Biochemist: The target is a GNAT family N-acetyltransferase from Devosia sp.

Target sequence: MLRLKPLDASDLPIVEPWFDDTETQRWLGGREWPALGFSLQGPDRQLYLALDETTPVGLLDCETYPDNNASFAVLTAPEMRNRGIGRAILSAFMAEPAYSHISRFFAGIERGNVASAALMLSCSFVEGEEDEDGFIDFEYRRS

Starting minibinder: MPRIKEIPAITEKGEKVTVLINLDINFAYWYDKKGKLYPAHFDPPEDAYYKLKGGRLKQLKVLN

Predicted structure:
């Protein structure tokens, strides 16, 4: 149903307008973010377009570490929020065969980003402590 | 023993840091002053980027 496609250059005009949204800018960044993310893709960092059939519904940015940890950031298309799409994106990501070796997924969620914290908890992530910069690591561990 | 290349750089706040590249596994990273490891990603030829907590991208300017 929902699938993750590695972001390519033809996807940029589709996703860049999502970064005009106030909530996206508050928590992630402006239009430069997906363009930089595309150019910075490599063996340990991949940006994905999330598709419901042919419909773009979001983005996922993944970094992998030598110790089989993966960090991520997830964005649901602003017009698609509050429909369970963020949970579907994260579920598809953790199920990707390319990440079957990952034993720990984590994301830093800024204080006040209630929607992202709720998303992490709905996906059975465990909330850590808030650090001095106001970020809380949420993590999911598996064998 | 991993082969490590060291690249001097400066943060946007002006702090001098060292980007490390493990050449055996092709992994670039740096540590902040609290010891937290951040993967680094180069936008060739002259700059590196890293992701802050929360997903924002920040620049490390490579020093010559």
């Amino acid at each position: 149903m929902l699938r993750l496609k590695p972001l390519d250059a033809s996807d940029l005009p589709i996703v860049e307008p999502w970064f005009d949204d106030t909530e996206t800018q508050r928590w992630l960044g402006g239009r430069e973010w997906p363009a930089l993310g595309f150019s910075l893709q490599g063996p340990d960092r991949q940006l994905y377009l999330a598709l419901d059939e042919t419909t773009p519904v979001g983005l996922l940015d993944c970094e992998t570490y030598p110790d089989n940890n993966a960090s991520f950031a997830v964005l649901t298309a602003p017009e698609m929020r509050n429909r369970g799409i963020g949970r579907a994106i994260l579920s598809a990501f953790m199920a990707e065969p390319a990440y079957s070796h990952i034993s720990r997924f984590f994301a830093g969620i800024e204080r006040g980003n209630v929607a992202s914290a709720a998303l992490m908890l709905s996906c059975s992530f465990v909330e850590g402590e808030e650090d001095e910069d106001g970020f809380i690591d949420f993590e999911y561990r598996r064998s | 023993m991993p082969r490590i290349k060291e690249i001097p750089a400066i943060t946007e706040k002006g702090e001098k840091v060292t980007v490390l590249i493990n050449l055996d596994i092709n992994f670039a990273y740096w540590y902040d002053k609290k010891g937290k490891l951040y993967p680094a990603h180069f936008d060739p030829p002259e700059d590196a980027y890293y992701k802050l907590k929360g997903g924002r991208l920040k620049q490390l300017k490579v020093l010559n």

Structural biologist: All structures and effects on binding here are computed, not measured.

Biochemist: What does the binder change F42E, in strand 5, do?

Structural biologist: It gives a large predicted loss. F42 only grazes target L40, and with glutamate the binder cannot be placed reliably. So slight a contact hardly explains the loss; perhaps the ring supports the binder's own fold.

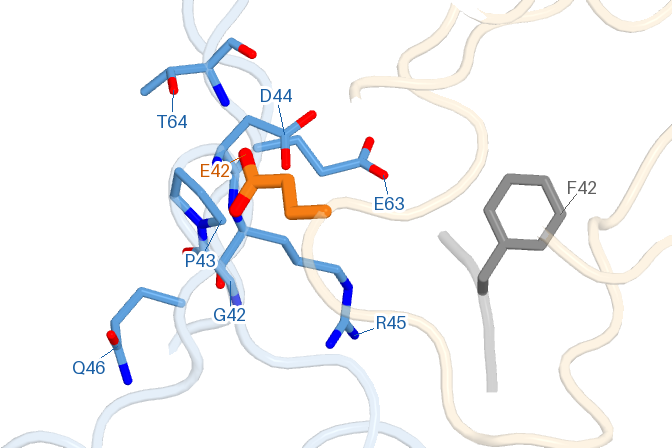
F42E overlaid on the earlier pose near target R45 and E63, with the old side chain gray, the new one orange and target residues blue. Dashes in these pictures mark polar contacts in a single prediction; the text follows the consensus of the predictions, so the two can differ.

Biochemist: And L37F, in strand 4?

Structural biologist: Computed binding goes down sharply. L37 rests against target Y65, while the phenylalanine candidate finds no convincing position. The ring is still hydrophobic but may be the wrong shape.

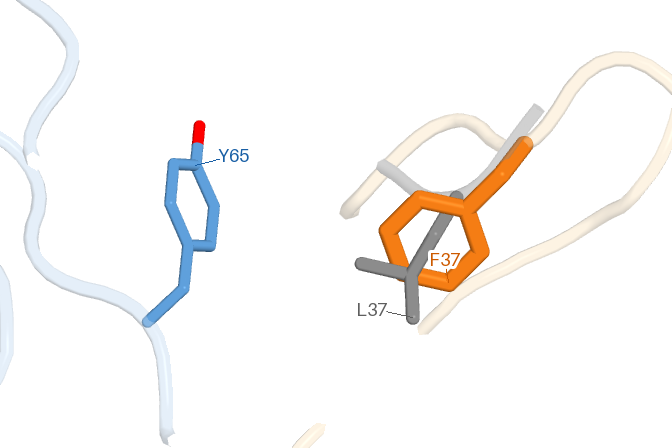
L37F beside target Y65.

Biochemist: What about F27L in strand 3 with Y49E in strand 6?

Structural biologist: That candidate comes out far behind in the prediction. F27 lies against target D44 and P66, and Y49 against target L36 and L40. With both rings gone, the docking is uncertain, and neither change can be singled out.

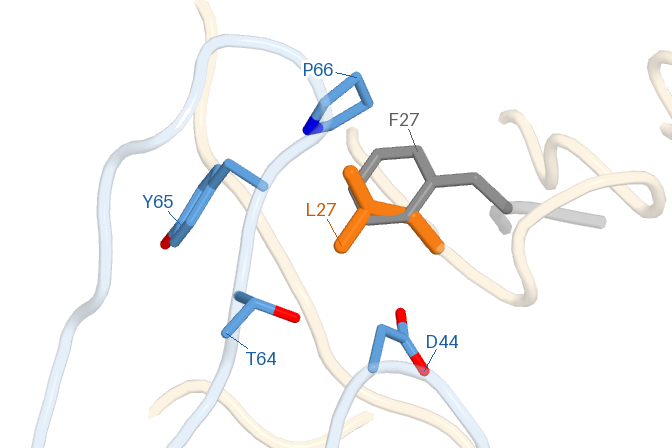
F27L overlaid on the earlier pose near target D44 and P66.

Biochemist: Suppose Y49E comes with R56T, in strand 7.

Structural biologist: It is expected to be a much weaker binder, with no clear placement. R56 hydrogen-bonds to the backbone of target Q25 and R26 and touches L28. Threonine may be too short for that, or glutamate may suit the target's leucines poorly.

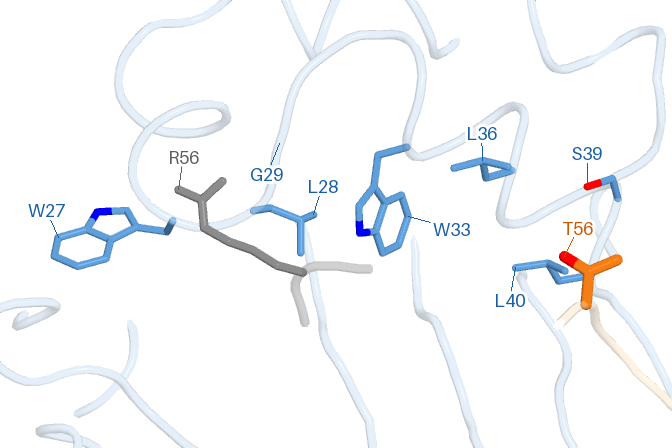
R56T overlaid on the earlier pose near target W27 and L28.

Biochemist: How does K53F, in strand 6, fare?

Structural biologist: The modelled interaction gets much weaker. K53 forms a salt bridge with target D131 and leans on F135. The new contacts are unresolved, but phenylalanine cannot pair with an acid, which may matter.

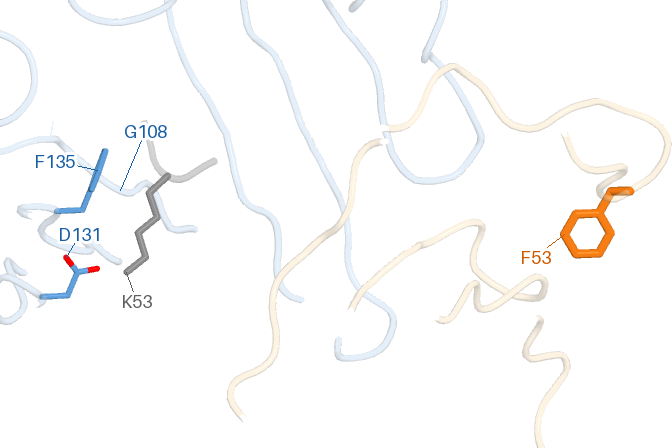
K53F overlaid on the earlier pose near target D131 and F135.

Biochemist: What happens with F27R?

Structural biologist: There is a large predicted loss, and no dependable binding arrangement. Arginine could in principle pair with target D44, but the phenylalanine's fit against D44 and P66 seems more useful.

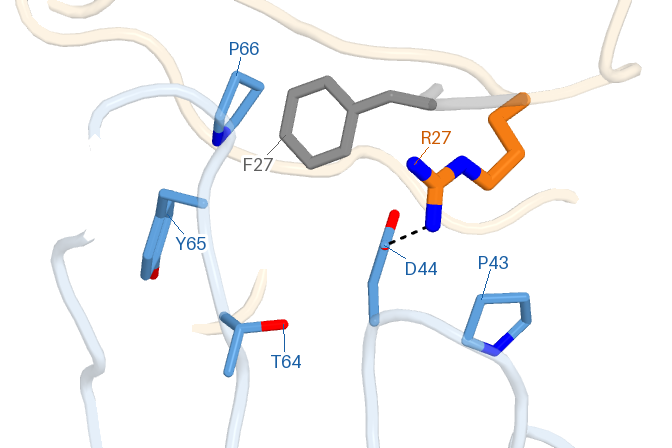
F27R near target D44 and P66.

Biochemist: And the loop change K34Q?

Structural biologist: Computed binding drops steeply, so the starting design remains the best design so far. K34 makes a salt bridge with target E132, which neutral glutamine cannot do. The candidate's position is uncertain, though, and that contact alone may not explain so large a drop.

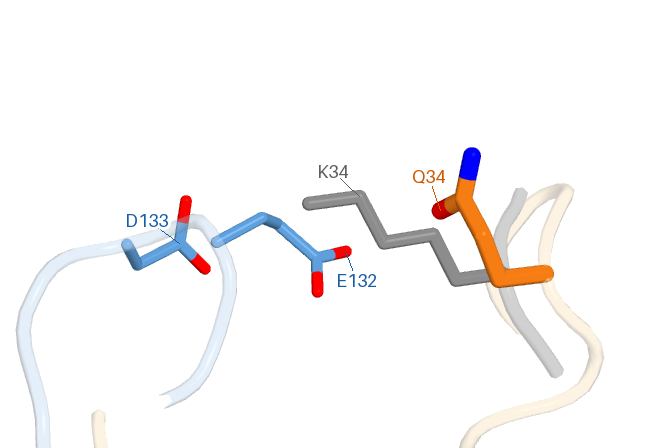
K34Q near target E132 and D133.

Biochemist: What do K51Y and L52F do together in strand 6?

Structural biologist: They bring a large predicted gain, making this the best design so far. K51 had salt bridges to target D61 and E63, whereas Y51 has no lasting target contact. Its neighbour does the reverse: L52 had none, but F52 meets target W33, D61, E63 and A73.

Binder Y50 also takes over from Y49 against target L36. Binder K13 and K36 gain salt bridges to target D133 and D137, respectively, while K34 loses its own. The strand seems to settle differently, though neither change can take the credit alone.

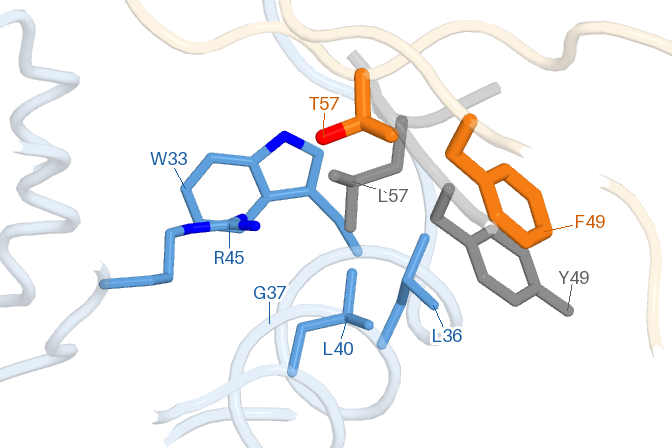
Y49F and L57T near target W33, L36 and L40.

Biochemist: Before going on, what about Y49F with L57T in strand 7, which comes just before that pair and is made from the starting design?

Structural biologist: It falls far behind the starting design in the prediction and is not kept. L57 nestles against target W33, L36 and L40, and Y49 shares those leucines. No trustworthy placement emerges; small, polar threonine may cover this patch poorly, but the lost tyrosine hydroxyl could also matter. K51Y and L52F are the changes carried forward.

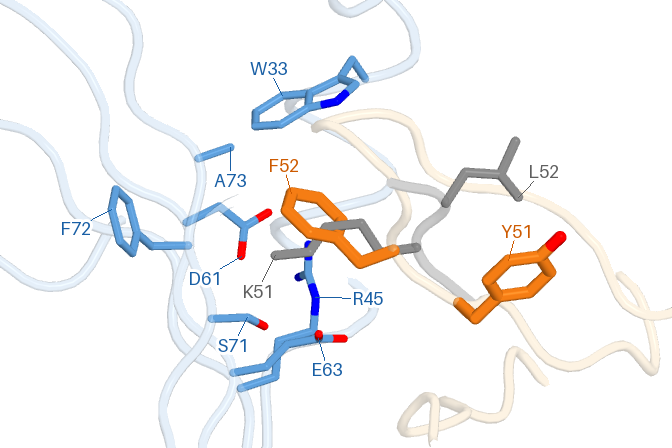
K51Y and L52F near target W33, D61, E63 and A73.

Biochemist: On that new background, what about F27K with the loop change G55A?

Structural biologist: The modelled interaction weakens greatly, and the complex is poorly defined. F27 still sits against target D44 and P66, while the G55 backbone hydrogen-bonds to target W33. Either contact could suffer.

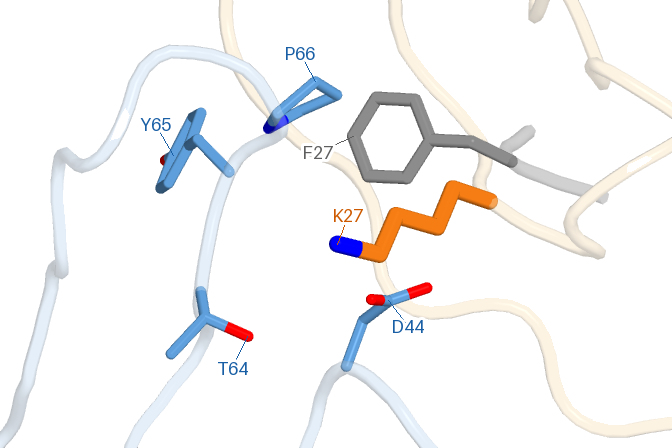
F27K overlaid on the earlier pose near target D44 and P66.

Biochemist: And G55L alone?

Structural biologist: It gives a large predicted loss, with no settled position. Since the bond to target W33 uses the backbone, glycine probably offers a tight fit or a loop shape that a side chain disturbs.

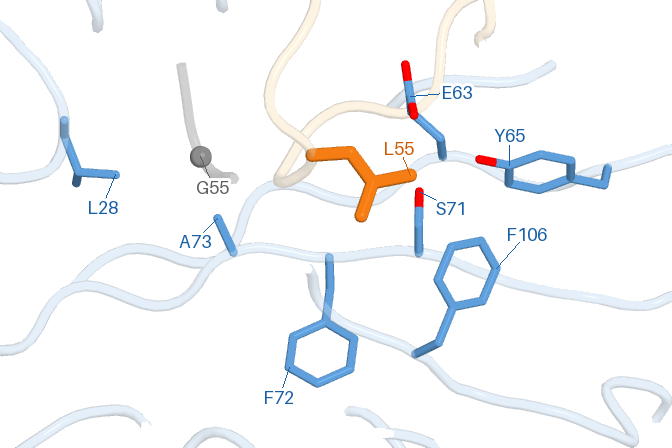
G55L overlaid on the earlier pose near target L28, A73 and F106.

Biochemist: How about the loop changes I25V and G55T?

Structural biologist: This is expected to be a far weaker binder, and its contacts are unclear. I25 touches target P66, and valine shortens its reach, but losing the glycine could be enough.

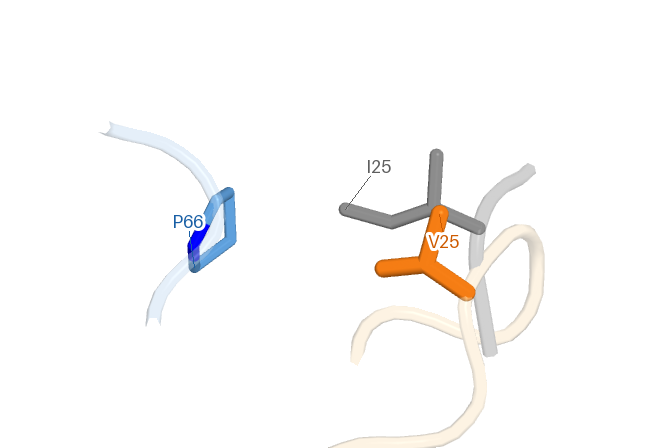
I25V overlaid on the earlier pose beside target P66.

Biochemist: What comes of G55W with R56Y?

Structural biologist: Computed binding goes far down, without a reliable placement. In the best design so far, R56 bonds to the backbone of target R26, close to that residue's positive charge, touches W27 and forms a salt bridge with E110. Tyrosine gives up the charge, and tryptophan may crowd the glycine's site.

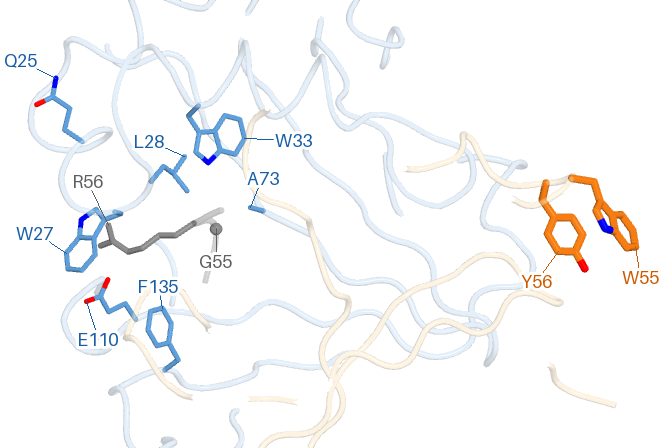
G55W and R56Y overlaid on the earlier pose near target W27, W33 and E110.

Biochemist: And F27H with K36D, in strand 4?

Structural biologist: They come out far behind in the prediction. H27 only brushes target D44, and D36 lacks the lysine's salt bridge to target D137, which it may repel. Binder I25 leaves target P66, and F52 trades target D61 and E63 for L40, suggesting a wider shift.

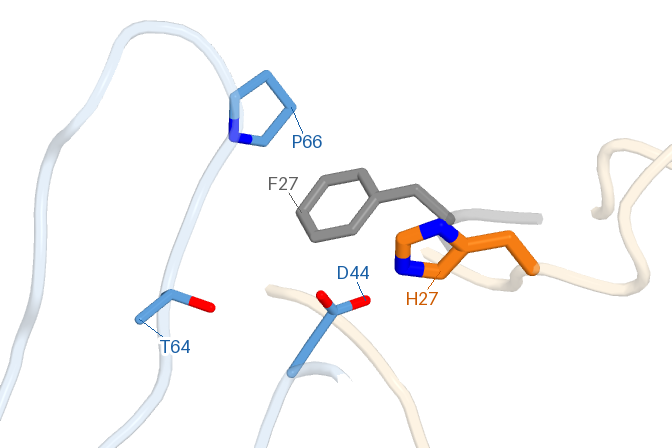
F27H near target D44 and P66.

Biochemist: What about H41E, in strand 5, with R56Q?

Structural biologist: The predicted loss is large, and the docking is uncertain. H41 touches target L40 and R45 and hydrogen-bonds to E63. Glutamate could repel that acid, while glutamine cannot keep R56's salt bridge to target E110.

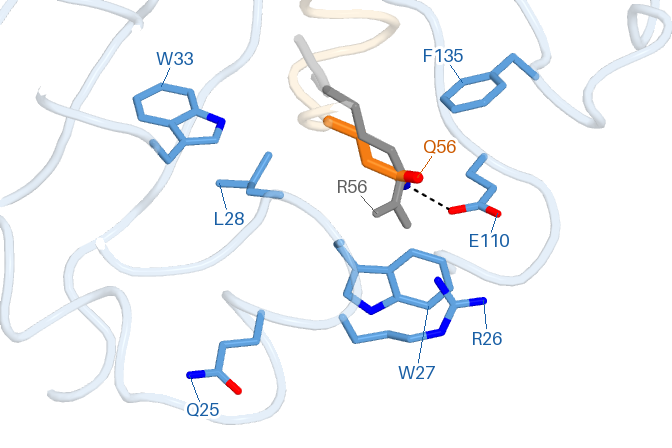
R56Q near target R26, W27 and E110.

Biochemist: How does D43Y, in strand 5, do with R56K?

Structural biologist: The modelled interaction gets stronger, and both are carried forward. D43 touched only target L40, whereas Y43 spreads across L36, S39 and L40, plausibly a better match for this largely hydrophobic helix face. K56 keeps the arginine's links to target R26, W27 and E110 and adds L28. Binder K34 also settles against target E132. Either change, or both, could be responsible.

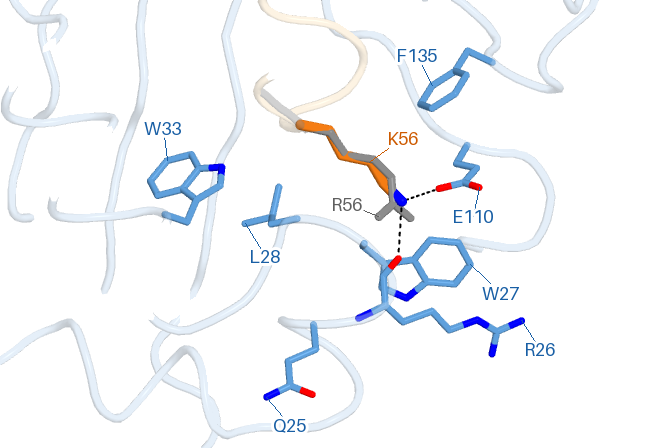
R56K near target R26, W27, L28 and E110.

Biochemist: And F52R?

Structural biologist: Computed binding goes up, giving a new best design so far. By now F52 lies against target D61, E63, F72 and A73. Arginine keeps those contacts, adds salt bridges to both acids, and hydrogen-bonds to target S71 and the F72 backbone. Its long, charged side chain seems to both fill and complement the site, although binder H41 loses some contact with target E63.

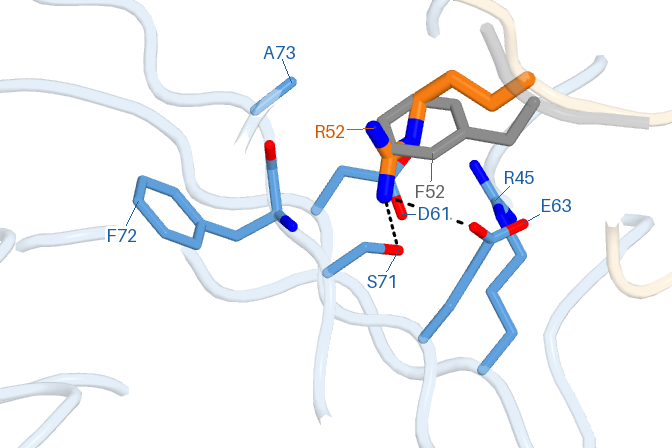
F52R near target D61, E63, S71 and F72.

Biochemist: What does K34H do?

Structural biologist: Predicted binding is essentially unchanged, so it is not kept. Histidine touches target E132 as lysine did. Binder K13, K53 and K56 lose salt bridges to target D133, D131 and E110, respectively, and binder D32 approaches the like-charged target D133. The contacts don't explain why this costs so little.

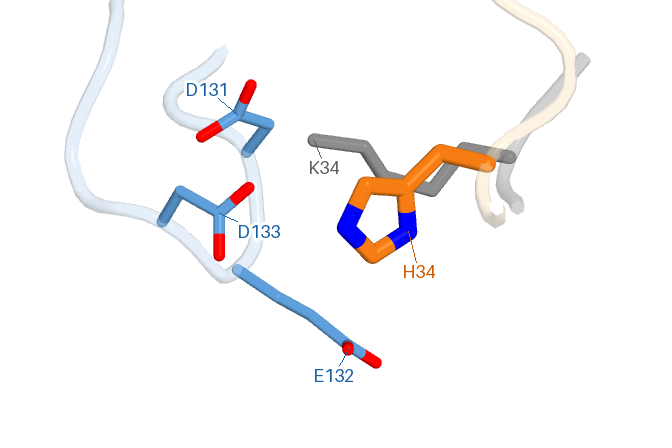
K34H near target D131, E132 and D133.

Biochemist: Which design is best overall?

Structural biologist: The one carrying D43Y, K51Y, L52R and R56K, which comes out far ahead of the start in the prediction, with a confidently modelled interface.

Its sequence: MPRIKEIPAITEKGEKVTVLINLDINFAYWYDKKGKLYPAHFYPPEDAYYYRKGGKLKQLKVLN

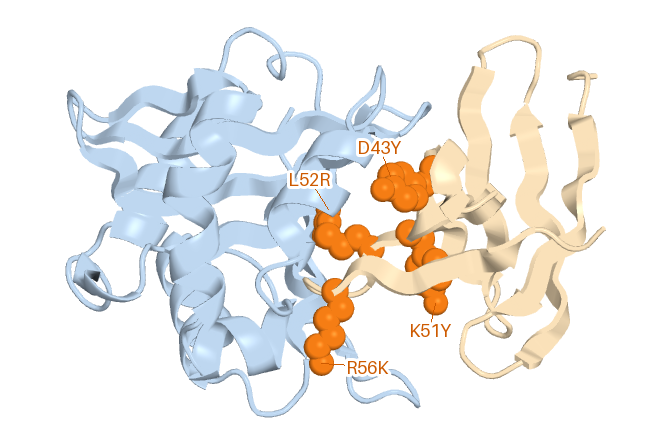
The final complex, with the target pale blue, the binder pale orange and side chains that differ from the start as orange spheres.

Biochemist: So what does this target want from a binder?

Structural biologist: The predictions favor positive side chains facing its acids: arginine at binder position 52 for target D61 and E63, and lysines at 13, 36, 53 and 56 for target D133, D137, D131 and E110. They favor aromatic or hydrophobic cover from binder Y43, Y50 and L57 over target W33, L36 and L40. Binder I25, F27, L37 and P39 supply nonpolar contacts around target Y65 and P66, and binder H41 a hydrogen bond to target E63.

They argue against replacing binder G55 or F27, and against glutamate at 42, phenylalanine at 37 or 53, and glutamine at 34, at least in the backgrounds tried. Preferences drawn from paired changes, including Y43 and K56, are less certain than the isolated predicted gain from R52.